# Side-chain choices in a minibinder for a phage XkdN-like protein

The target was a phage XkdN-like protein. Its binding site lay on helices and combined exposed hydrophobic side chains with acidic neighbors and a separate basic patch.

Target sequence: MSALEQFLLSGEFEDQQQEIEVRLSDRFKFPFKVRALTQEENKTIRKSCQRTTIDKKTRQKVTETDTDLYTDRLMVASTVDPNFKSAELQERFGVRDGKAESLLGVMLRSGEYTALMDAVMEVNGYKDDVNDLIEEAKN

Starting minibinder, 63 residues long: SQEFYMMMILLYAPGYAMYDDAVSTIRKNYGGEEADRLIAQVDEAFAAFKERLKAMIRAELAQ

Folding the sequences together gives this model.
């Protein structure tokens, strides 16, 4: 059994849940809380935003991802507080379609959405990868 | 610009997710050297995707 396997089987690994807090603006007295998603959670969200059609010319399957919807659902799933799926919050903000991504969109100003997205991408580790690409591009 | 930086992240995250899904699918359905060869092709495609992102970054920096 490898040292990595022993570590993974121990309780030490699963004790870690990375969360960060972000105050989006002065409109909010309390910070939003966001967490990292597992790869399985991310894959589930991505699949939910895909549409598969048959290209009539080639008769091959074409899969397209709705990137805007994917981004919204990633934000919703990654946000621990508030709960955008709350029926009470949806009613309070006039959301009638039952969609958490609609609540996200009506609650936040565009700058606040950007601030939350920044925190979501940070906690999920994507900012480091993009920063690496930027440094590589400069060389 | 901050707008450009966020655009890059919005392109990268789903691209990586697609890469990871392809690798996982190959490992599930193929074994040994065949899996290794198929994953190498997916790795090359992802590298090409990253090169396109770097090209966009270079164009933005040149402004």
């Amino acid at each position: 059994m490898s040292a990595l396997e022993q570590f993974l089987l121990s309780g030490e690994f699963e004790d870690q849940q990375q969360e960060i807090e972000v105050r989006l603006s002065d409109r909010f007295k309390f910070p939003f809380k966001v967490r990292a998603l597992t790869q399985e959670e991310n894959k589930t969200i991505r699949k939910s935003c895909q549409r598969t059609t048959i290209d009539k010319k080639t008769r091959q399957k074409v899969t397209e991802t709705d990137t805007d919807l994917y981004t919204d659902r990633l934000m919703v799933a990654s946000t621990v507080d508030p709960n955008f799926k709350s029926a009470e919050l949806q009613e309070r903000f006039g959301v009638r379609d039952g969609k958490a991504e609609s609540l996200l969109g009506v609650m936040l100003r565009s700058g606040e959405y950007t601030a939350l997205m920044d925190a979501v991408m940070e906690v999920n580790g994507y900012k480091d990868d993009v920063n690496d690409l930027i440094e590589e591009a400069k060389n | 610009s901050q707008e450009f930086y966020m655009m890059m992240i919005l392109l990268y995250a789903p691209g990586y997710a697609m890469y990871d899904d392809a690798v996982s699918t190959i490992r599930k359905n193929y074994g040994g050297e065949e899996a290794d060869r198929l994953i190498a092709q997916v790795d090359e495609a992802f590298a090409a995707f990253k090169e396109r992102l770097k090209a966009m970054i270079r164009a933005e920096l040149a402004q």

None of these binders was made or assayed, so all structures and binding effects are predictions.

The binder's first helix ran past target Met117, Met121, Tyr126 and Val130 and reached the basic patch of Lys43, Arg46 and Lys47. Its second helix covered target Leu133, Ile134 and Ala137. Each design was built on, and compared with, the best one so far, called the reference.

## 1. Ala17Val

The binder was modified through Ala17Val, and its predicted affinity held about steady. On the first helix, Ala17 had made a backbone hydrogen bond to target Arg46, whereas valine rested against that arginine. One modest contact apparently replaced another, and the mutation was not kept.

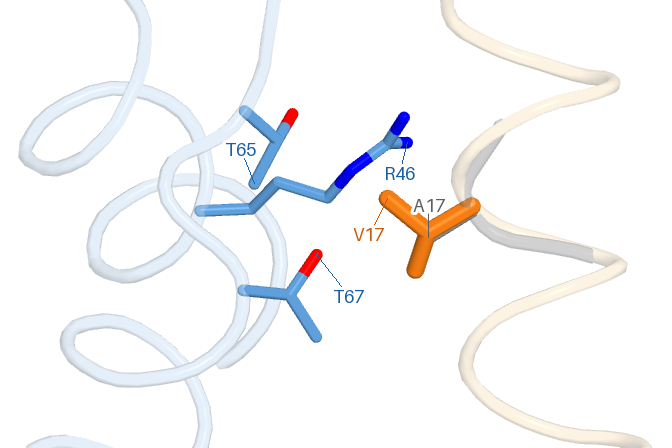
Ala17Val near target Arg46, Thr65 and Thr67, with the old binder laid onto the new pose, the old side chain gray, the new one orange and target residues blue. These views use one predicted model apiece and draw its polar contacts as dashes; the text goes by what most predictions agree on, which may be fewer bonds.

## 2. Lys54Gly

The Lys54Gly variant showed reduced predicted binding. Lys54, on the second helix, had lain against target Leu133, Glu136 and Ala137 and formed a salt bridge with Glu136. The variant could not be placed reliably, but glycine offers neither chain nor charge and tends to destabilize helices. Lysine stayed.

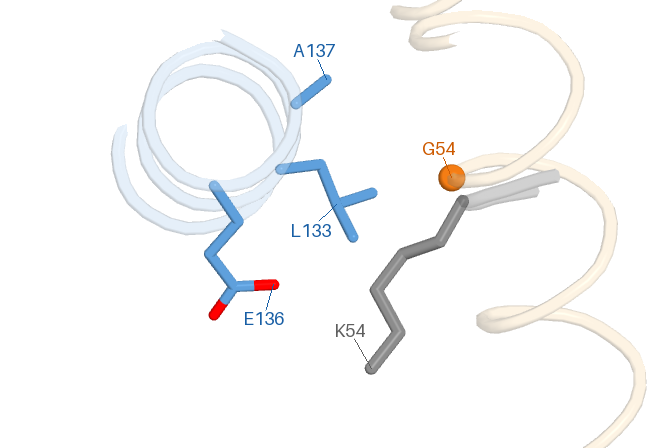
Lys54Gly beside target Leu133, Glu136 and Ala137.

## 3. Leu53Asn

With Leu53Asn on the binder, computed affinity decreased relative to the reference. Leu53 had pressed from the second helix onto target Leu133. No dependable pose emerged with asparagine, whose polar amide was probably a poor partner for that hydrophobic side chain. Leucine was retained.

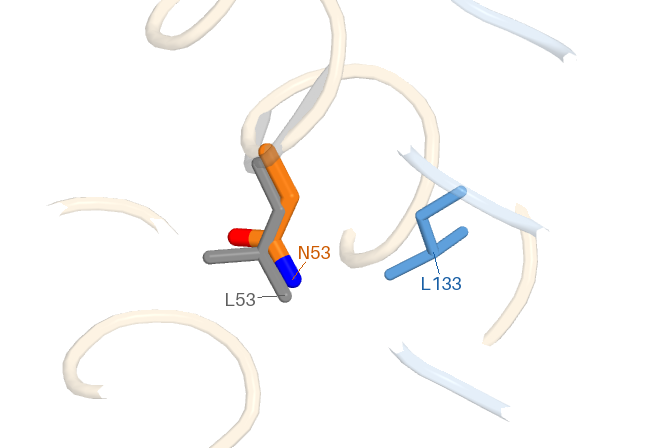
Leu53Asn near target Leu133, with the variant laid onto the earlier design's pose.

## 4. Lys50Phe

When introduced into the binder, Lys50Phe impaired predicted binding. Lys50, another second-helix residue, had also touched target Leu133. Phenylalanine might seem a natural partner for leucine, yet the variant's placement was uncertain. A rigid ring may have fitted less well than the flexible lysine, which stayed.

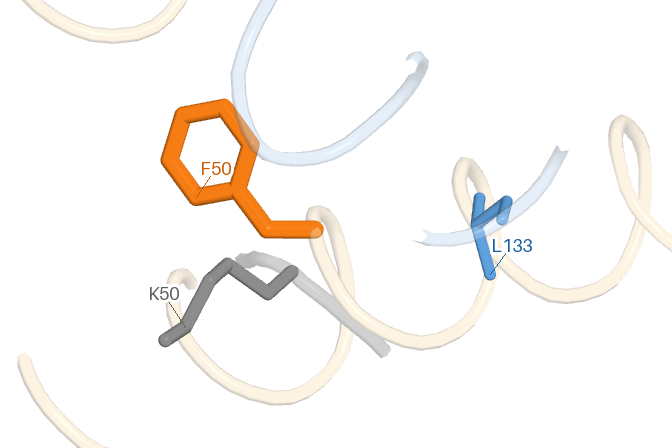
Lys50Phe beside target Leu133.

## 5. Lys54Trp

The binder was altered through Lys54Trp, and its modelled affinity fell. Tryptophan could not reproduce lysine's salt bridge to target Glu136, and no trustworthy pose showed it making up the loss on Leu133 or Ala137. Bulk seemed a poor substitute for charge, and the reference stood.

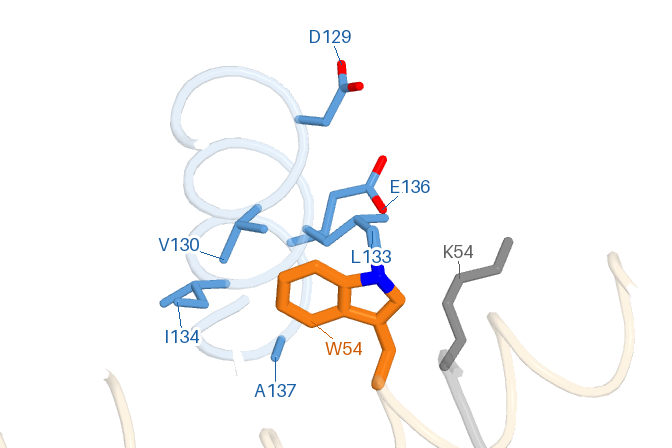
Lys54Trp among target residues including Leu133, Glu136 and Ala137.

## 6. Ile9Leu

The Ile9Leu variant showed improved predicted binding and became the reference. On the first helix, Ile9 had contacted target Met121 and Val130. Leucine kept both and added Tyr126 and Lys127, while binder Met6 gained contact with target Thr114. Leucine is the same size as isoleucine but branches farther from the backbone, which probably suited both this hydrophobic surface and the helix.

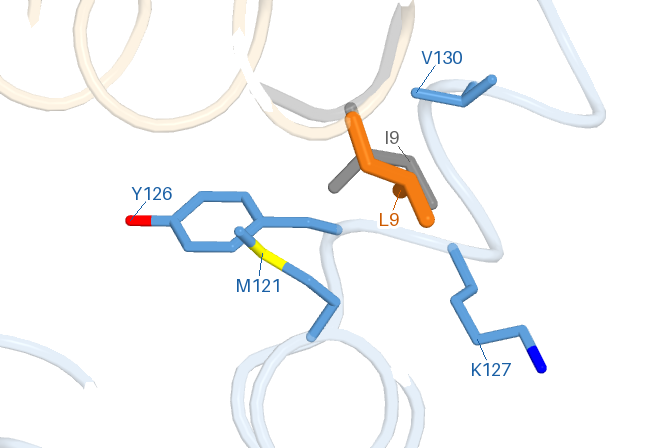
Ile9Leu among target Met121, Tyr126, Lys127 and Val130.

## 7. Ala17Asp

With Ala17Asp on the binder, predicted affinity roughly matched the reference. Ala17 by now only grazed target Asn42, Arg46 and Tyr70, whereas aspartate hydrogen-bonded to Asn42, Tyr70 and Tyr126. The cost of stripping water from a carboxylate may have cancelled the benefit of those bonds. Alanine remained.

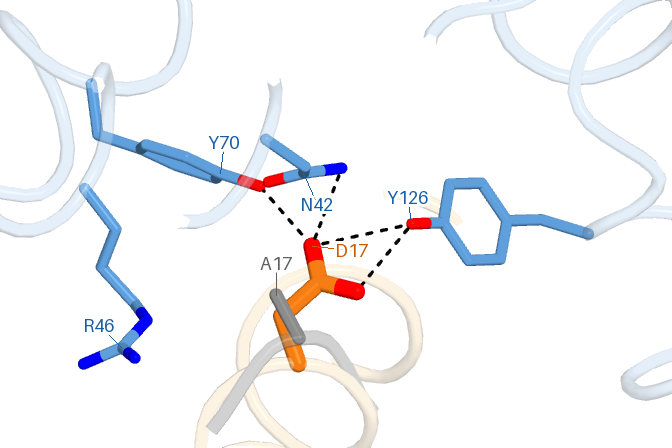
Ala17Asp with target Asn42, Arg46, Tyr70 and Tyr126.

## 8. Leu9Gly

Once introduced, Leu9Gly severely impaired predicted binding and was discarded. Leucine had spanned target Met121, Tyr126, Lys127 and Val130, and without it the binder had no reliable placement. Glycine presumably left this surface uncovered and loosened the first helix.

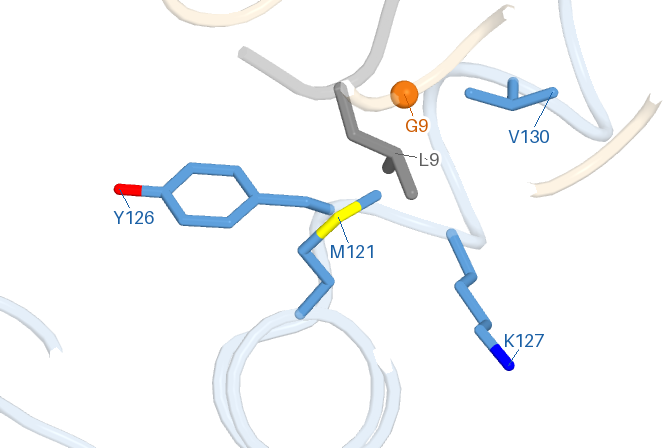
Leu9Gly with target Met121, Tyr126, Lys127 and Val130.

## 9. Met18Glu

The binder was changed through Met18Glu, and its computed affinity rose. Met18, on the first helix, had only brushed target Arg46, while glutamate settled against it. No salt bridge was modelled for the glutamate, but a negative charge plausibly suited the basic patch. The mutation joined Ile9Leu in the reference.

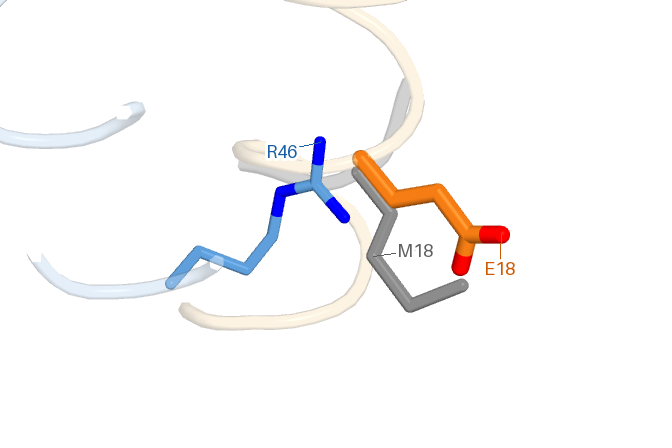
Met18Glu beside target Arg46.

## 10. Tyr12Arg

The Tyr12Arg variant showed greatly reduced predicted binding. From the first helix, Tyr12 had nestled among target Tyr126, Asp129, Val130 and Leu133 and hydrogen-bonded to Asp129. Arginine could in principle pair with that aspartate, but no convincing pose emerged. The aromatic ring probably supplied a fit that charge could not replace, and tyrosine stayed.

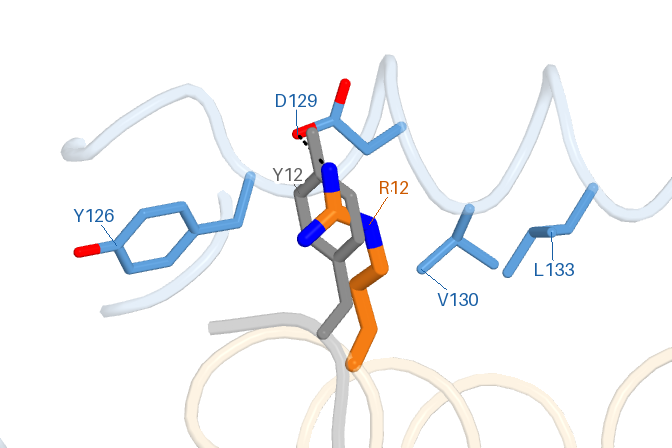
Tyr12Arg among target Tyr126, Asp129, Val130 and Leu133.

## 11. Arg58Trp

With Arg58Trp on the binder, modelled affinity dropped far below that of the reference. Late in the second helix, Arg58 had leaned on target Ala137 and hydrogen-bonded to its backbone. The variant's pose was unresolved, though tryptophan likely lacked the flexible reach for that bond. Arginine was kept.

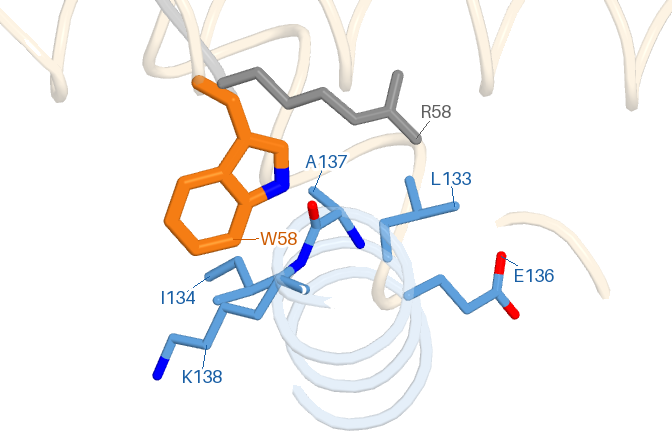
Arg58Trp near target Glu136, Ala137 and Lys138, with the variant laid onto the earlier design's pose.

## 12. Lys54Tyr

When placed in the binder, Lys54Tyr sharply weakened predicted binding and was set aside. Lysine's contacts with target Leu133, Glu136 and Ala137 gave way to an uncertain arrangement. Glycine, tryptophan and tyrosine differ widely in size but all lack a positive charge, suggesting that the salt bridge to Glu136 mattered.

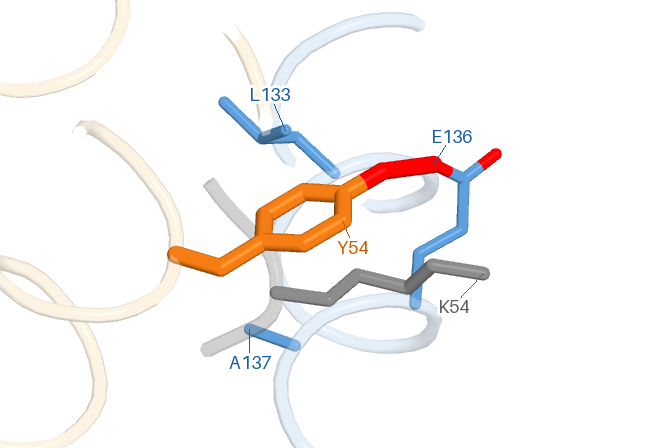
Lys54Tyr beside target Leu133, Glu136 and Ala137.

## 13. Leu10Lys

The binder was modified through Leu10Lys, and its predicted affinity rose greatly. At this first-helix position, lysine touched target Thr71 and Met117 just as leucine had. Elsewhere, binder Asp20 settled against target Gln39, regaining a hydrogen bond present at the start.

These contacts did not readily explain so large a gain. Lysine's carbon chain may have preserved the packing while its charge favored solvent or nearby target Asp68, although no salt bridge appeared. This design became the reference.

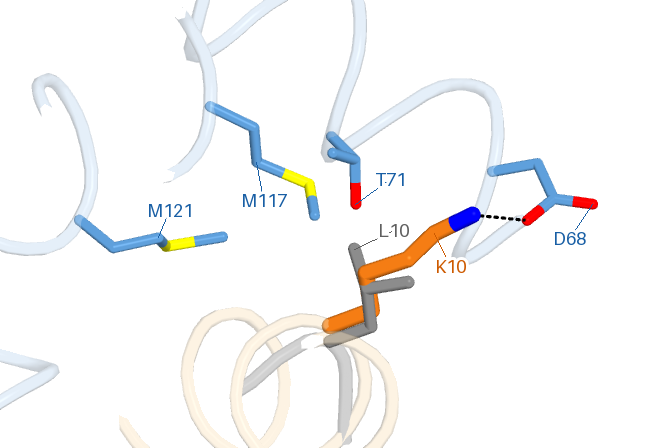
Leu10Lys with target Asp68, Thr71, Met117 and Met121.

## 14. Asn29Lys

The Asn29Lys variant showed essentially unchanged predicted binding and was not carried forward. Neither side chain at this first-helix position made lasting contact with the target. Binder Asp20 lost its hold on target Gln39 with no evident penalty, suggesting that this pairing contributed little.

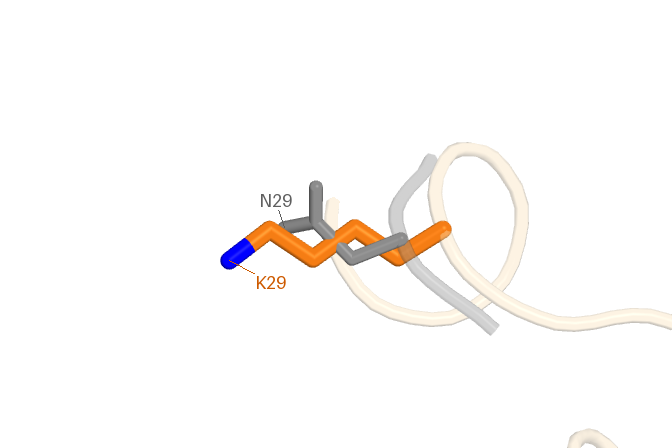
Asn29Lys, with no target residue close enough to be drawn.

## 15. Tyr5Phe

With Tyr5Phe on the binder, computed affinity stayed about level with the reference. Early in the first helix, both rings lay against target Lys127, Val130 and Ile134. Removing the hydroxyl turned a hydrogen bond to target Asn131 into simple packing, and binder Asp20 again parted from target Gln39. The ring therefore seemed to matter more than its hydroxyl. The reference kept tyrosine.

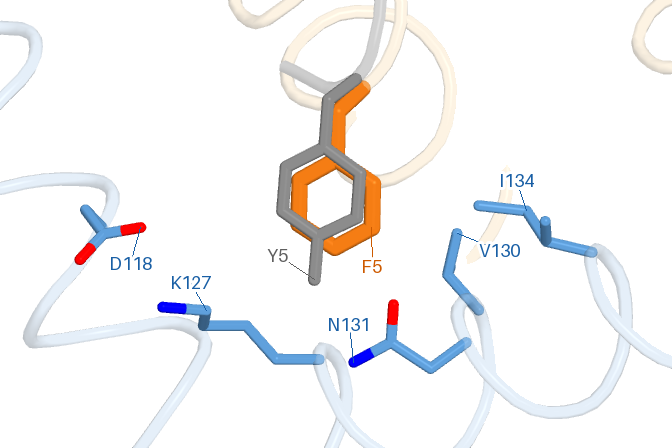
Tyr5Phe near target Lys127, Val130, Asn131 and Ile134.

## 16. Lys50Trp

When introduced into the binder, Lys50Trp impaired predicted binding and was not adopted. Lysine had rested on target Leu133, but tryptophan found no stable partner, and binder Asp20 lost target Gln39. Binder Tyr5 gained a hydrogen bond to the backbone of target Lys127, and binder Leu61 met target Lys138, evidently without compensating. As with phenylalanine, an aromatic ring seemed ill suited here.

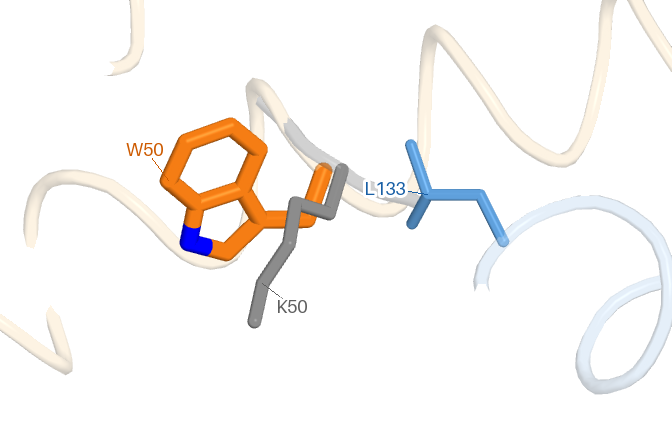
Lys50Trp beside target Leu133.

## The best design and what the target favored

The best design overall was design 13, carrying Ile9Leu + Leu10Lys + Met18Glu. It was predicted to bind far better than the start, and its interface was modelled with confidence.

Final sequence: SQEFYMMMLKLYAPGYAEYDDAVSTIRKNYGGEEADRLIAQVDEAFAAFKERLKAMIRAELAQ

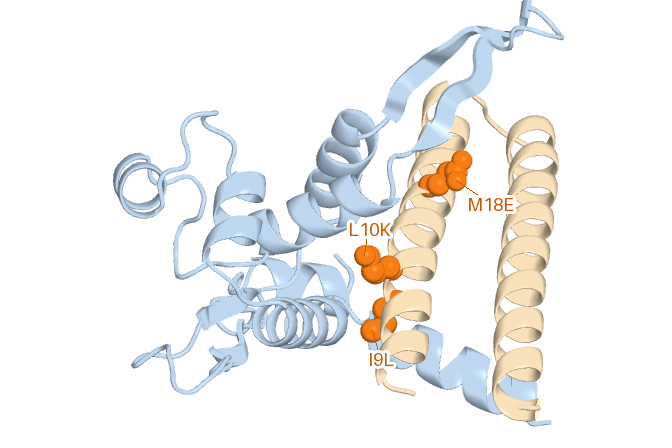
The whole final complex, with the target pale blue, the binder pale orange and the side chains of Ile9Leu + Leu10Lys + Met18Glu as orange spheres.

On the binder's first helix, the predictions favored a close hydrophobic fit around target Met121, Tyr126 and Val130: leucine at position 9, tyrosine at 12, and either tyrosine or phenylalanine at 5. They strongly preferred lysine to leucine at position 10. Acidic side chains suited the target's basic patch, where binder Glu18 lay against Arg46 and binder Asp21 formed salt bridges with Arg46 and Lys47.

On the second helix, the predictions favored keeping Lys50 and Leu53 against target Leu133, Lys54 paired with target Glu136, and Arg58 bonded to the backbone of target Ala137. Binder Ile57 added hydrophobic contact there but was never varied.

The predictions disfavored glycine at binder positions 9 and 54, arginine at 12, asparagine at 53, and every aromatic residue tried at 50, 54 and 58. The mutations at 17 and 29 made little computed difference, even when one of them added hydrogen bonds.